# Mutating a minibinder against holo-[acyl-carrier-protein] synthase

The target was holo-[acyl-carrier-protein] synthase from Planctomycetota: MSILGHGIDLVDVERIEDMLDRHGARFLDRCFTVREQAYCESGGVQRAQRYAARFAAKEAVFKAIGTGLGEGMTWTQIEVVRADSGQPMIELRDEVAREATQIGISSWLVSLTHLSSHACASVIGIA

The starting design was a 78-residue minibinder: ELTDDEKEDNAFNAYLVAYINGPDYVLDEYEDEDARYVELEYAGYRYLVAFLKGSGYFAVYQYDEDEDEWERVHYDYR

Predicted starting complex, target first:
């Protein structure tokens, strides 16, 4: 087992709230899948924190791969899904998946956390 | 070659990156009396995002390598 990439990202929840307030569905559909939106919208007072954590996870993946938001890549090509246990997991699609495979990454570890003001995500890409 | 819709989408994405995630993608960041500026790369293009002081507006410029100049591709209220 080899660690091939590590990414961490910290997101200001107020910035996410601003985007939700100002741009609504344009922001949400650009950055989050239908499943992610369903989970985040069920979060009540933690709705923005849930979105912030998912955005941080996507940014952390881009850092771990080393491409940033490269040509043909979108945030929805990275999906935070939940195992039955509630544990977060990473699923990749399309251009992001192809890049991760090209690097040799076959699986991901992810951890999410948040306060009211900030959310953080850490990811590790593993061969 | 980007269509007008693709340019608009890329400009909005550059704005999102500059606003939400700032320093992690930044090639350069500076400020004058009119605005704070964030230069970044997105989707193979260079962008300059200007957050205008006093108005709440932002402008996004895409660098045109052929003309060696910045083209404003988006202007909106944040």
């Amino acid at each position: 087992m080899s660690i091939l990439g590590h990414g961490i990202d910290l997101v200001d929840v107020e910035r996410i709230e601003d985007m939700l307030d100002r741009h609504g569905a344009r922001f949400l559909d650009r950055c989050f899948t239908v499943r992610e939106q369903a989970y985040c919208e069920s979060g009540g007072v933690q709705r923005a924190q849930r979105y912030a954590a998912r955005f941080a996870a996507k940014e952390a993946v881009f850092k771990a791969i080393g491409t940033g938001l490269g040509e043909g890549m979108t945030w929805t090509q990275i999906e935070v899904v939940r195992a039955d246990s509630g544990q977060p997991m990473i699923e990749l699609r399309d251009e992001v998946a192809r890049e991760a495979t090209q690097i040799g990454i076959s699986s991901w570890l992810v951890s999410l956390t948040h306060l009211s003001s900030h959310a953080c995500a850490s990811v590790i890409g593993i061969a | 070659e980007l269509t007008d819709d693709e340019k608009e989408d890329n400009a909005f994405n550059a704005y999102l990156v500059a606003y939400i995630n700032g320093p992690d993608y930044v090639l350069d960041e500076y400020e004058d009396e009119d605005a704070r500026y964030v230069e970044l790369e997105y989707a193979g293009y260079r962008y300059l995002v200007a957050f205008l002081k006093g108005s709440g507006y932002f402008a996004v410029y895409q660098y045109d390598e052929d003309e060696d100049e910045w083209e404003r591709v988006h202007y909106d209220y944040r």

The site combined a hydrophobic patch on the target's helices (I16, M19, F27, F55, W75), a polar rim (including D18, R22, H23, R26, R30 and E59) and a loop running from G68 to M73. The binder laid its first helix across the patch, while its Y25, Y42 and A43 met the loop.

All structures and binding effects here came from computation, not measurement. Each mutant was built on the current lead, the best design up to that point, and compared with it.

## 1. I20R

Judged against the current lead, the I20R mutant's predicted hold on the target was far looser. In the binder's first helix, I20 had nestled among target I16, M19, F27 and F55. With arginine, the binder could not be placed reliably, probably because a charge is costly to bury among such oily side chains.

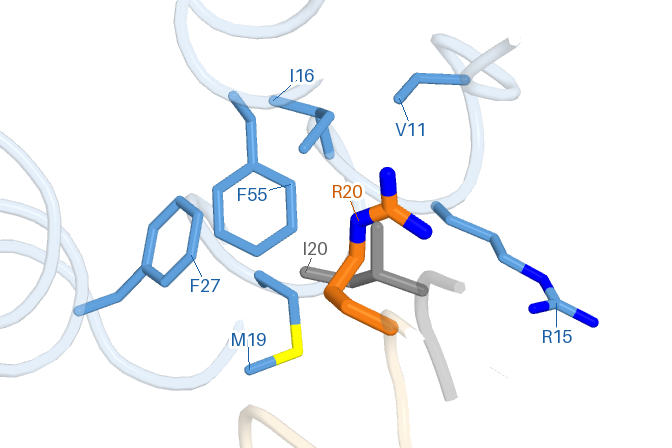
I20R, with the old side chain in gray, the new one in orange, and target residues including I16, M19, F27 and F55 in blue. Dashes in these pictures mark polar contacts in a single prediction; the description keeps to bonds found in a majority of the models.

## 2. N13D/Y25V

Predicted affinity after N13D/Y25V was essentially unchanged, and the pair was not kept. On the binder helix, D13 turned a hydrogen bond with target R30 into a salt bridge and hydrogen-bonded to target W75. In the following loop, V25 lost the tyrosine's contacts with target E59 and G68. A gain may have offset a loss.

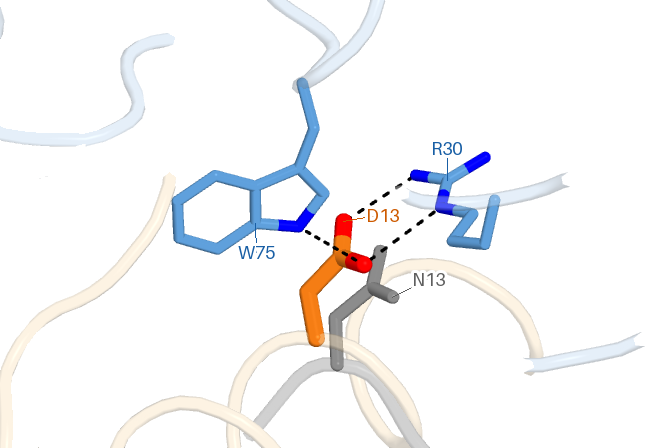
N13D beside target R30 and W75.

## 3. F12H

Computed affinity following F12H turned out far lower. The binder's helical F12 had rested against target H23 and R26, and the mutant had no dependable binding mode. A smaller, more polar ring was presumably a poor cover for this surface.

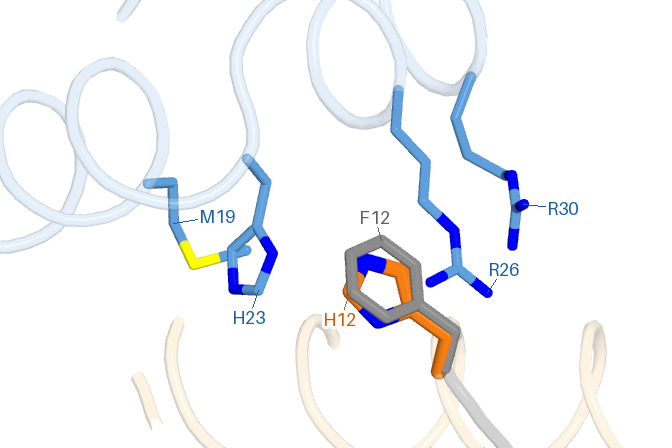
F12H laid onto the earlier design's pose, with target M19, H23, R26 and R30.

## 4. I20Q

The takeaway for I20Q was that predicted binding deteriorated. Glutamine replaced the isoleucine facing the target's hydrophobic patch, and the binder's placement became uncertain. Together with the arginine result, this suggested that even an uncharged polar group was unwelcome there.

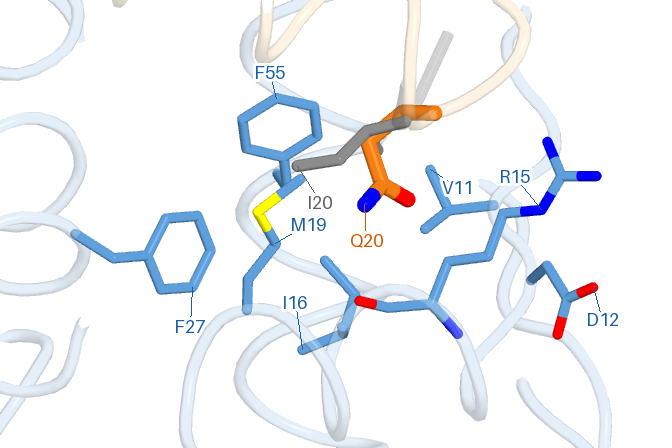
I20Q among target I16, M19, F27 and F55.

## 5. N10R/N13D

For N10R/N13D, the modelled binding verdict was favorable. Binder N10 had lacked a steady partner, whereas R10 grazed the target loop from L69 to G72. One helical turn along, D13 formed a salt bridge with target R30, hydrogen-bonded to W75 and leaned on L69. Binder I20, Y42 and A43 also gained packing. Neither mutation could be credited alone, and both were carried forward.

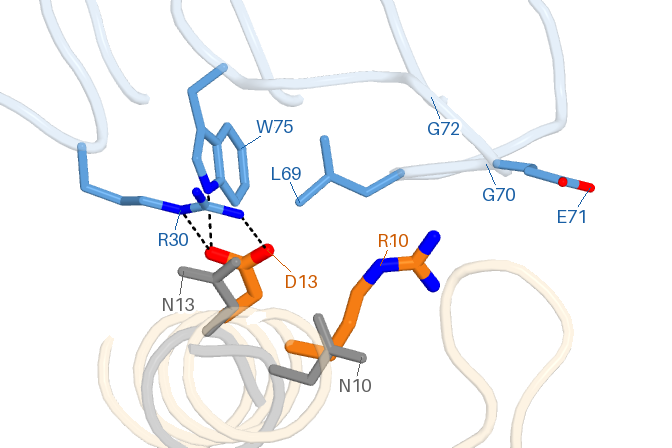
N10R and N13D with target R30, W75 and L69 to G72.

## 6. D13L

D13L was a predicted regression from the current lead. Leucine still touched target R30, but gave up the salt bridge and the contacts with target L69 and W75. Binder V17 and Y42 also parted from that tryptophan. The position seemed to suit a carboxylate, which can pair with arginine and accept a hydrogen bond from an indole.

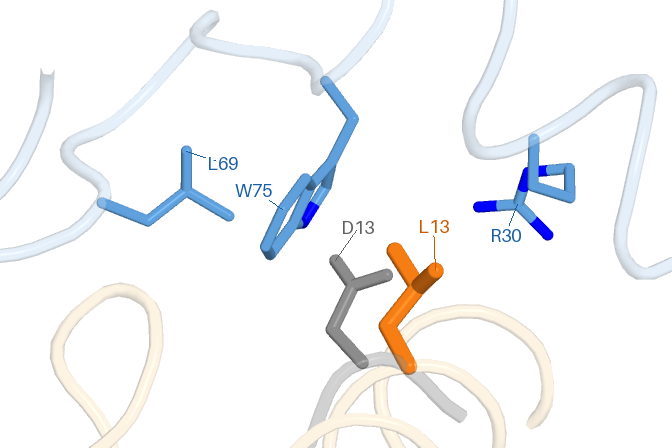
D13L with target R30, L69 and W75.

## 7. R78W

Against the current lead, the R78W mutant's modelled hold was neither firmer nor looser. The binder's terminal arginine had sat near the like charge of target R22, and tryptophan lay against that residue instead. A mobile chain end may have contributed little either way, and R78 stayed.

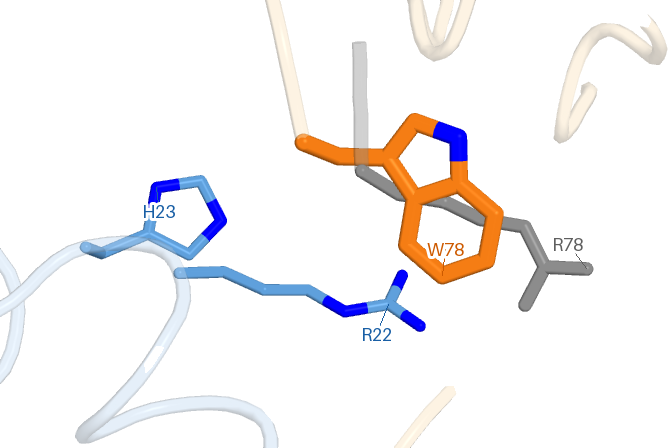
R78W near target R22 and H23.

## 8. Y42L

Predicted affinity after Y42L improved. On the binder's second strand, tyrosine had touched target L69 and W75, while leucine kept only L69. Meanwhile, binder Y25 gained packing against target G68 and L69 and a hydrogen bond to the L69 backbone. The smaller side chain may have let Y25 settle against the loop. Y42L joined the current lead.

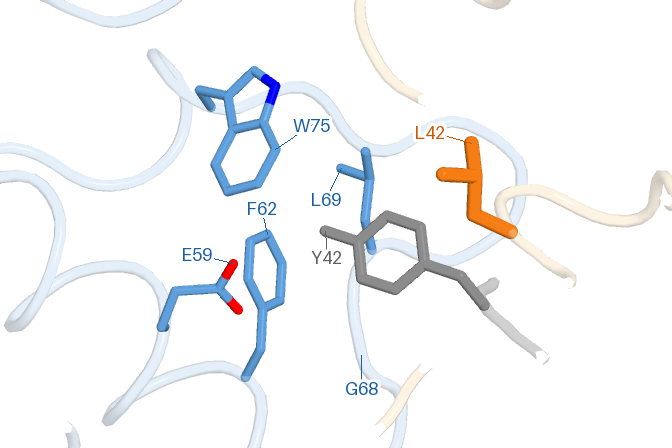
Y42L with target E59, F62, G68, L69 and W75.

## 9. Y19E

Computed affinity following Y19E turned out about the same. On the binder helix, Y19 had contacted target R15, D18 and M19, with a hydrogen bond to D18. Glutamate kept the M19 contact and formed a salt bridge with target R22, apparently an even trade. Y19 was retained.

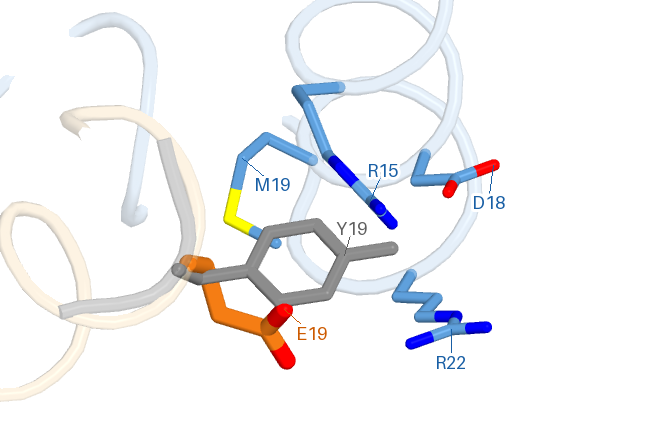
Y19E with target R15, D18, M19 and R22.

## 10. A43N

The takeaway for A43N was that modelled binding weakened. The binder's loop residue A43 had made a backbone-to-backbone hydrogen bond with target L69. Asparagine kept it, touched target G70 and E71, and hydrogen-bonded to the backbone of E71 and G72. These added contacts did not explain the decline.

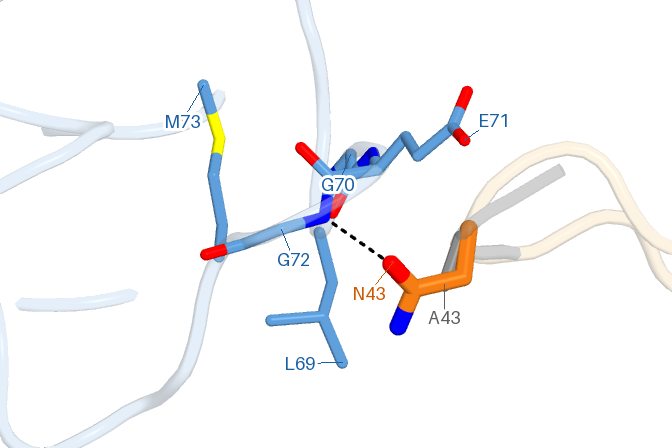
A43N beside the target loop from L69 to M73.

## 11. L16V

For L16V, the predicted verdict was neutral. The binder's helical L16 had lain against target M19 and F27, whereas valine met F27 and F55. The patch seemed to accept either aliphatic side chain, and the current lead kept leucine.

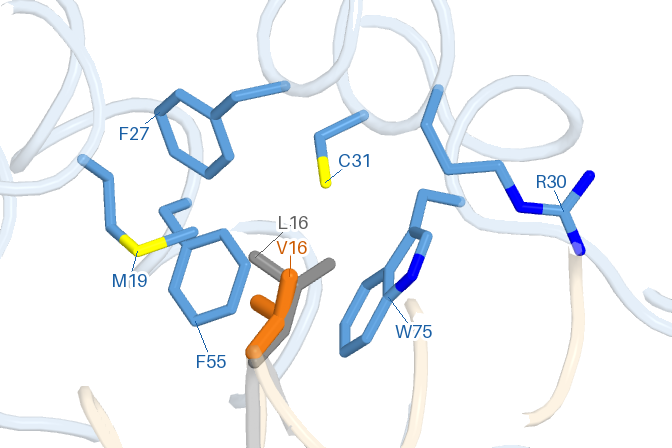
L16V among target M19, F27, C31, F55 and W75.

## 12. P23G

P23G was a computed improvement on the current lead. Neither residue at this binder loop position made steady contact with the target. Elsewhere, binder L16 shifted from target M19 and F27 to C31, F55 and W75, and binder D24 lost its packing against target K63. Glycine's flexibility may have let the helix reseat, though the contacts gave no direct explanation. P23G was carried forward.

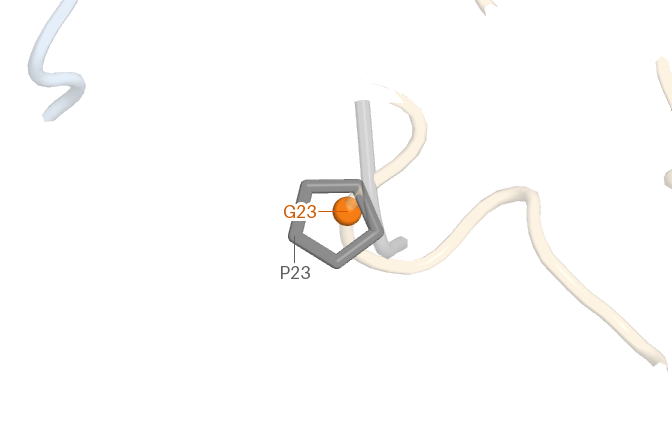
P23G, with no target residue close enough to be drawn.

## 13. Y25F

Judged against the current lead, the Y25F mutant's predicted hold was looser. Without its hydroxyl, the binder residue lost hydrogen bonds to target E59 and the L69 backbone, and the ring lay against target F62, K63 and G68. Those bonds had probably helped to anchor the binder loop.

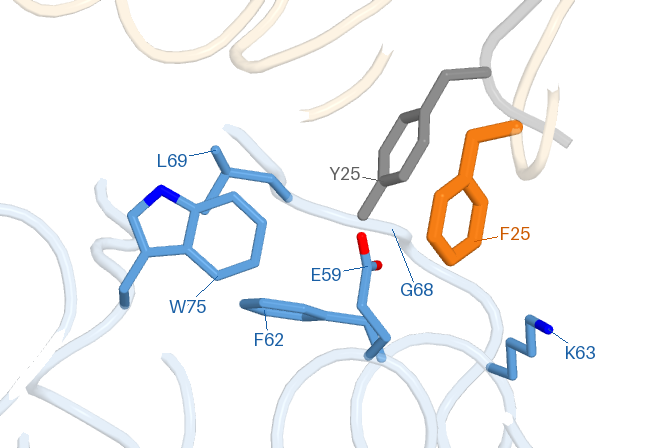
Y25F with target E59, F62, K63, G68 and L69.

## 14. Y25F/A43K

Expected affinity after Y25F/A43K was greatly reduced. Binder F25 again lacked the tyrosine's hydrogen bonds. K43 kept the backbone bond to target L69 and added loop contacts, but brought a positive charge near target R30. The drop exceeded that of Y25F alone, suggesting a further cost from lysine, perhaps through repulsion or crowding.

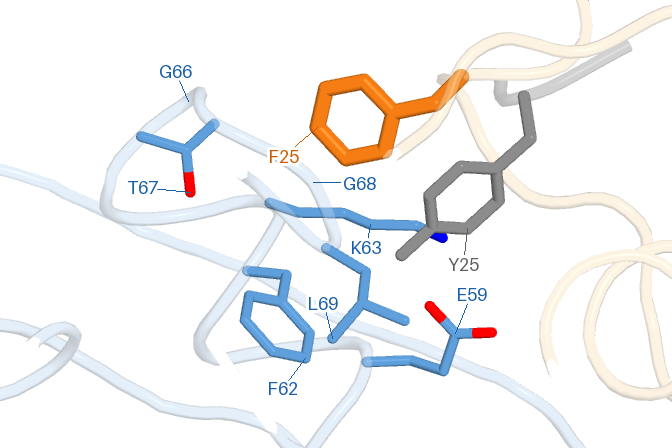
Y25F with target E59, F62, K63 and G66 to L69.

## 15. R78Y

Modelled affinity following R78Y turned out essentially unchanged. Tyrosine removed the like charge near target R22 but only brushed R22 and H23. As with tryptophan, the binder's last residue appeared to matter little, and the mutation was dropped.

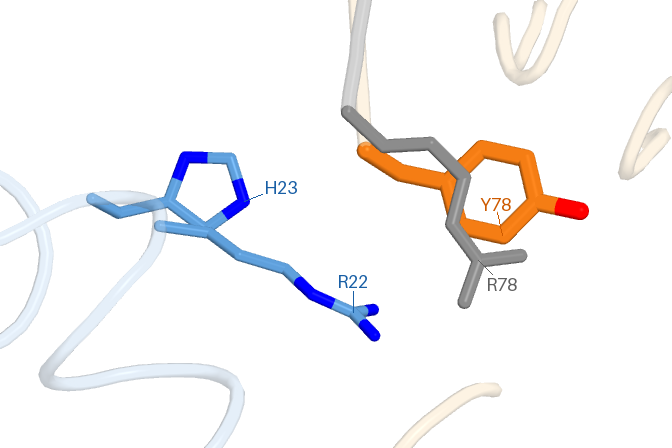
R78Y near target R22 and H23.

## 16. Y25A

The takeaway for Y25A was that predicted binding deteriorated. Alanine made no lasting target contact, forfeiting the packing and hydrogen bonds that binder Y25 had spread across target E59, G68 and L69. Valine had been tolerated here earlier, but alongside N13D and before the tyrosine had engaged target L69, which might explain the difference.

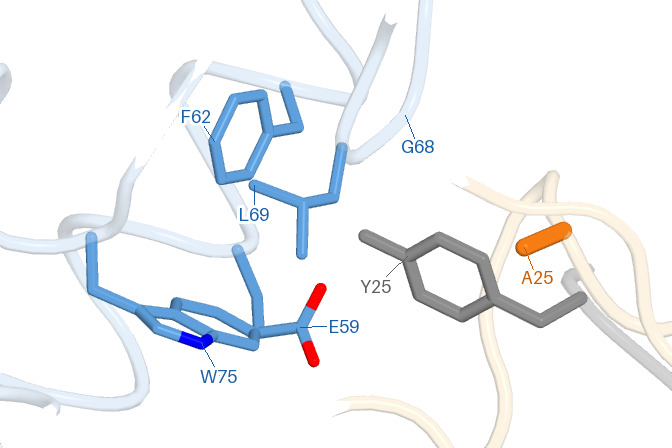
Y25A with target E59, F62, G68, L69 and W75.

## 17. Y15V

For Y15V, the computed verdict was unfavorable. From the binder helix, Y15 had covered target M19 and H23 and hydrogen-bonded to the histidine. Valine held on to neither, probably because it was too short to reach them.

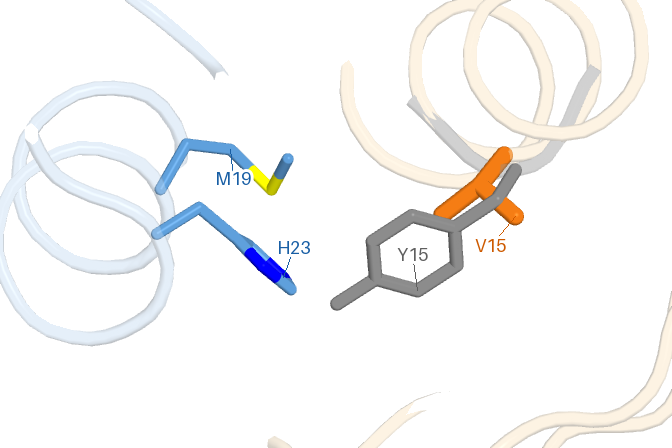
Y15V with target M19 and H23.

## 18. A43M

A43M was a predicted step back from the current lead. Methionine preserved the backbone bond to target L69 and added packing against L69 and G70, while binder E8 replaced binder D9 in a salt bridge with target R26. The contacts showed no clear cause, but the results with asparagine, lysine and methionine together suggested little room for bulk.

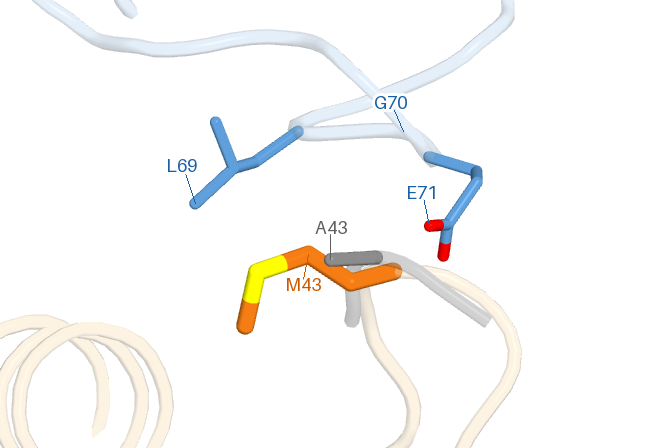
A43M beside target L69, G70 and E71.

## The final design and what the target favored

The best design was mutant 12, which carried N10R/N13D/P23G/Y42L. It had a confidently modelled interface and was predicted to bind far better than the start.

Its sequence was: ELTDDEKEDRAFDAYLVAYINGGDYVLDEYEDEDARYVELELAGYRYLVAFLKGSGYFAVYQYDEDEDEWERVHYDYR

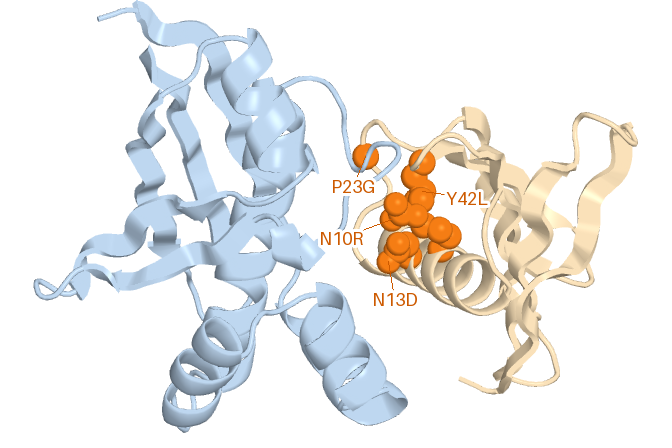
The whole final complex, with the target in pale blue, the binder in pale orange and the side chains that differ from the start as orange spheres.

The predictions favored a binder helix with a hydrophobic face: isoleucine at 20, phenylalanine at 12 and an aliphatic residue, leucine or valine, at 16. Along its edges, they favored tyrosine at 15 to reach target M19 and H23, and aspartate at 13 to engage target R30 and W75. Binder position 19 accepted tyrosine or glutamate, position 78 was indifferent to the changes tried, and the contribution of R10 was never isolated.

Against the target loop, the predictions favored binder Y25 with its hydroxyl intact, leucine over tyrosine at 42, and a small alanine at 43 bonding through its backbone. Glycine was preferred to proline at 23, despite making no steady contact. They disfavored polar replacements at binder positions 12 and 20, leucine at 13, shortened side chains at 15 and 25, and larger ones at 43, even when those added contacts.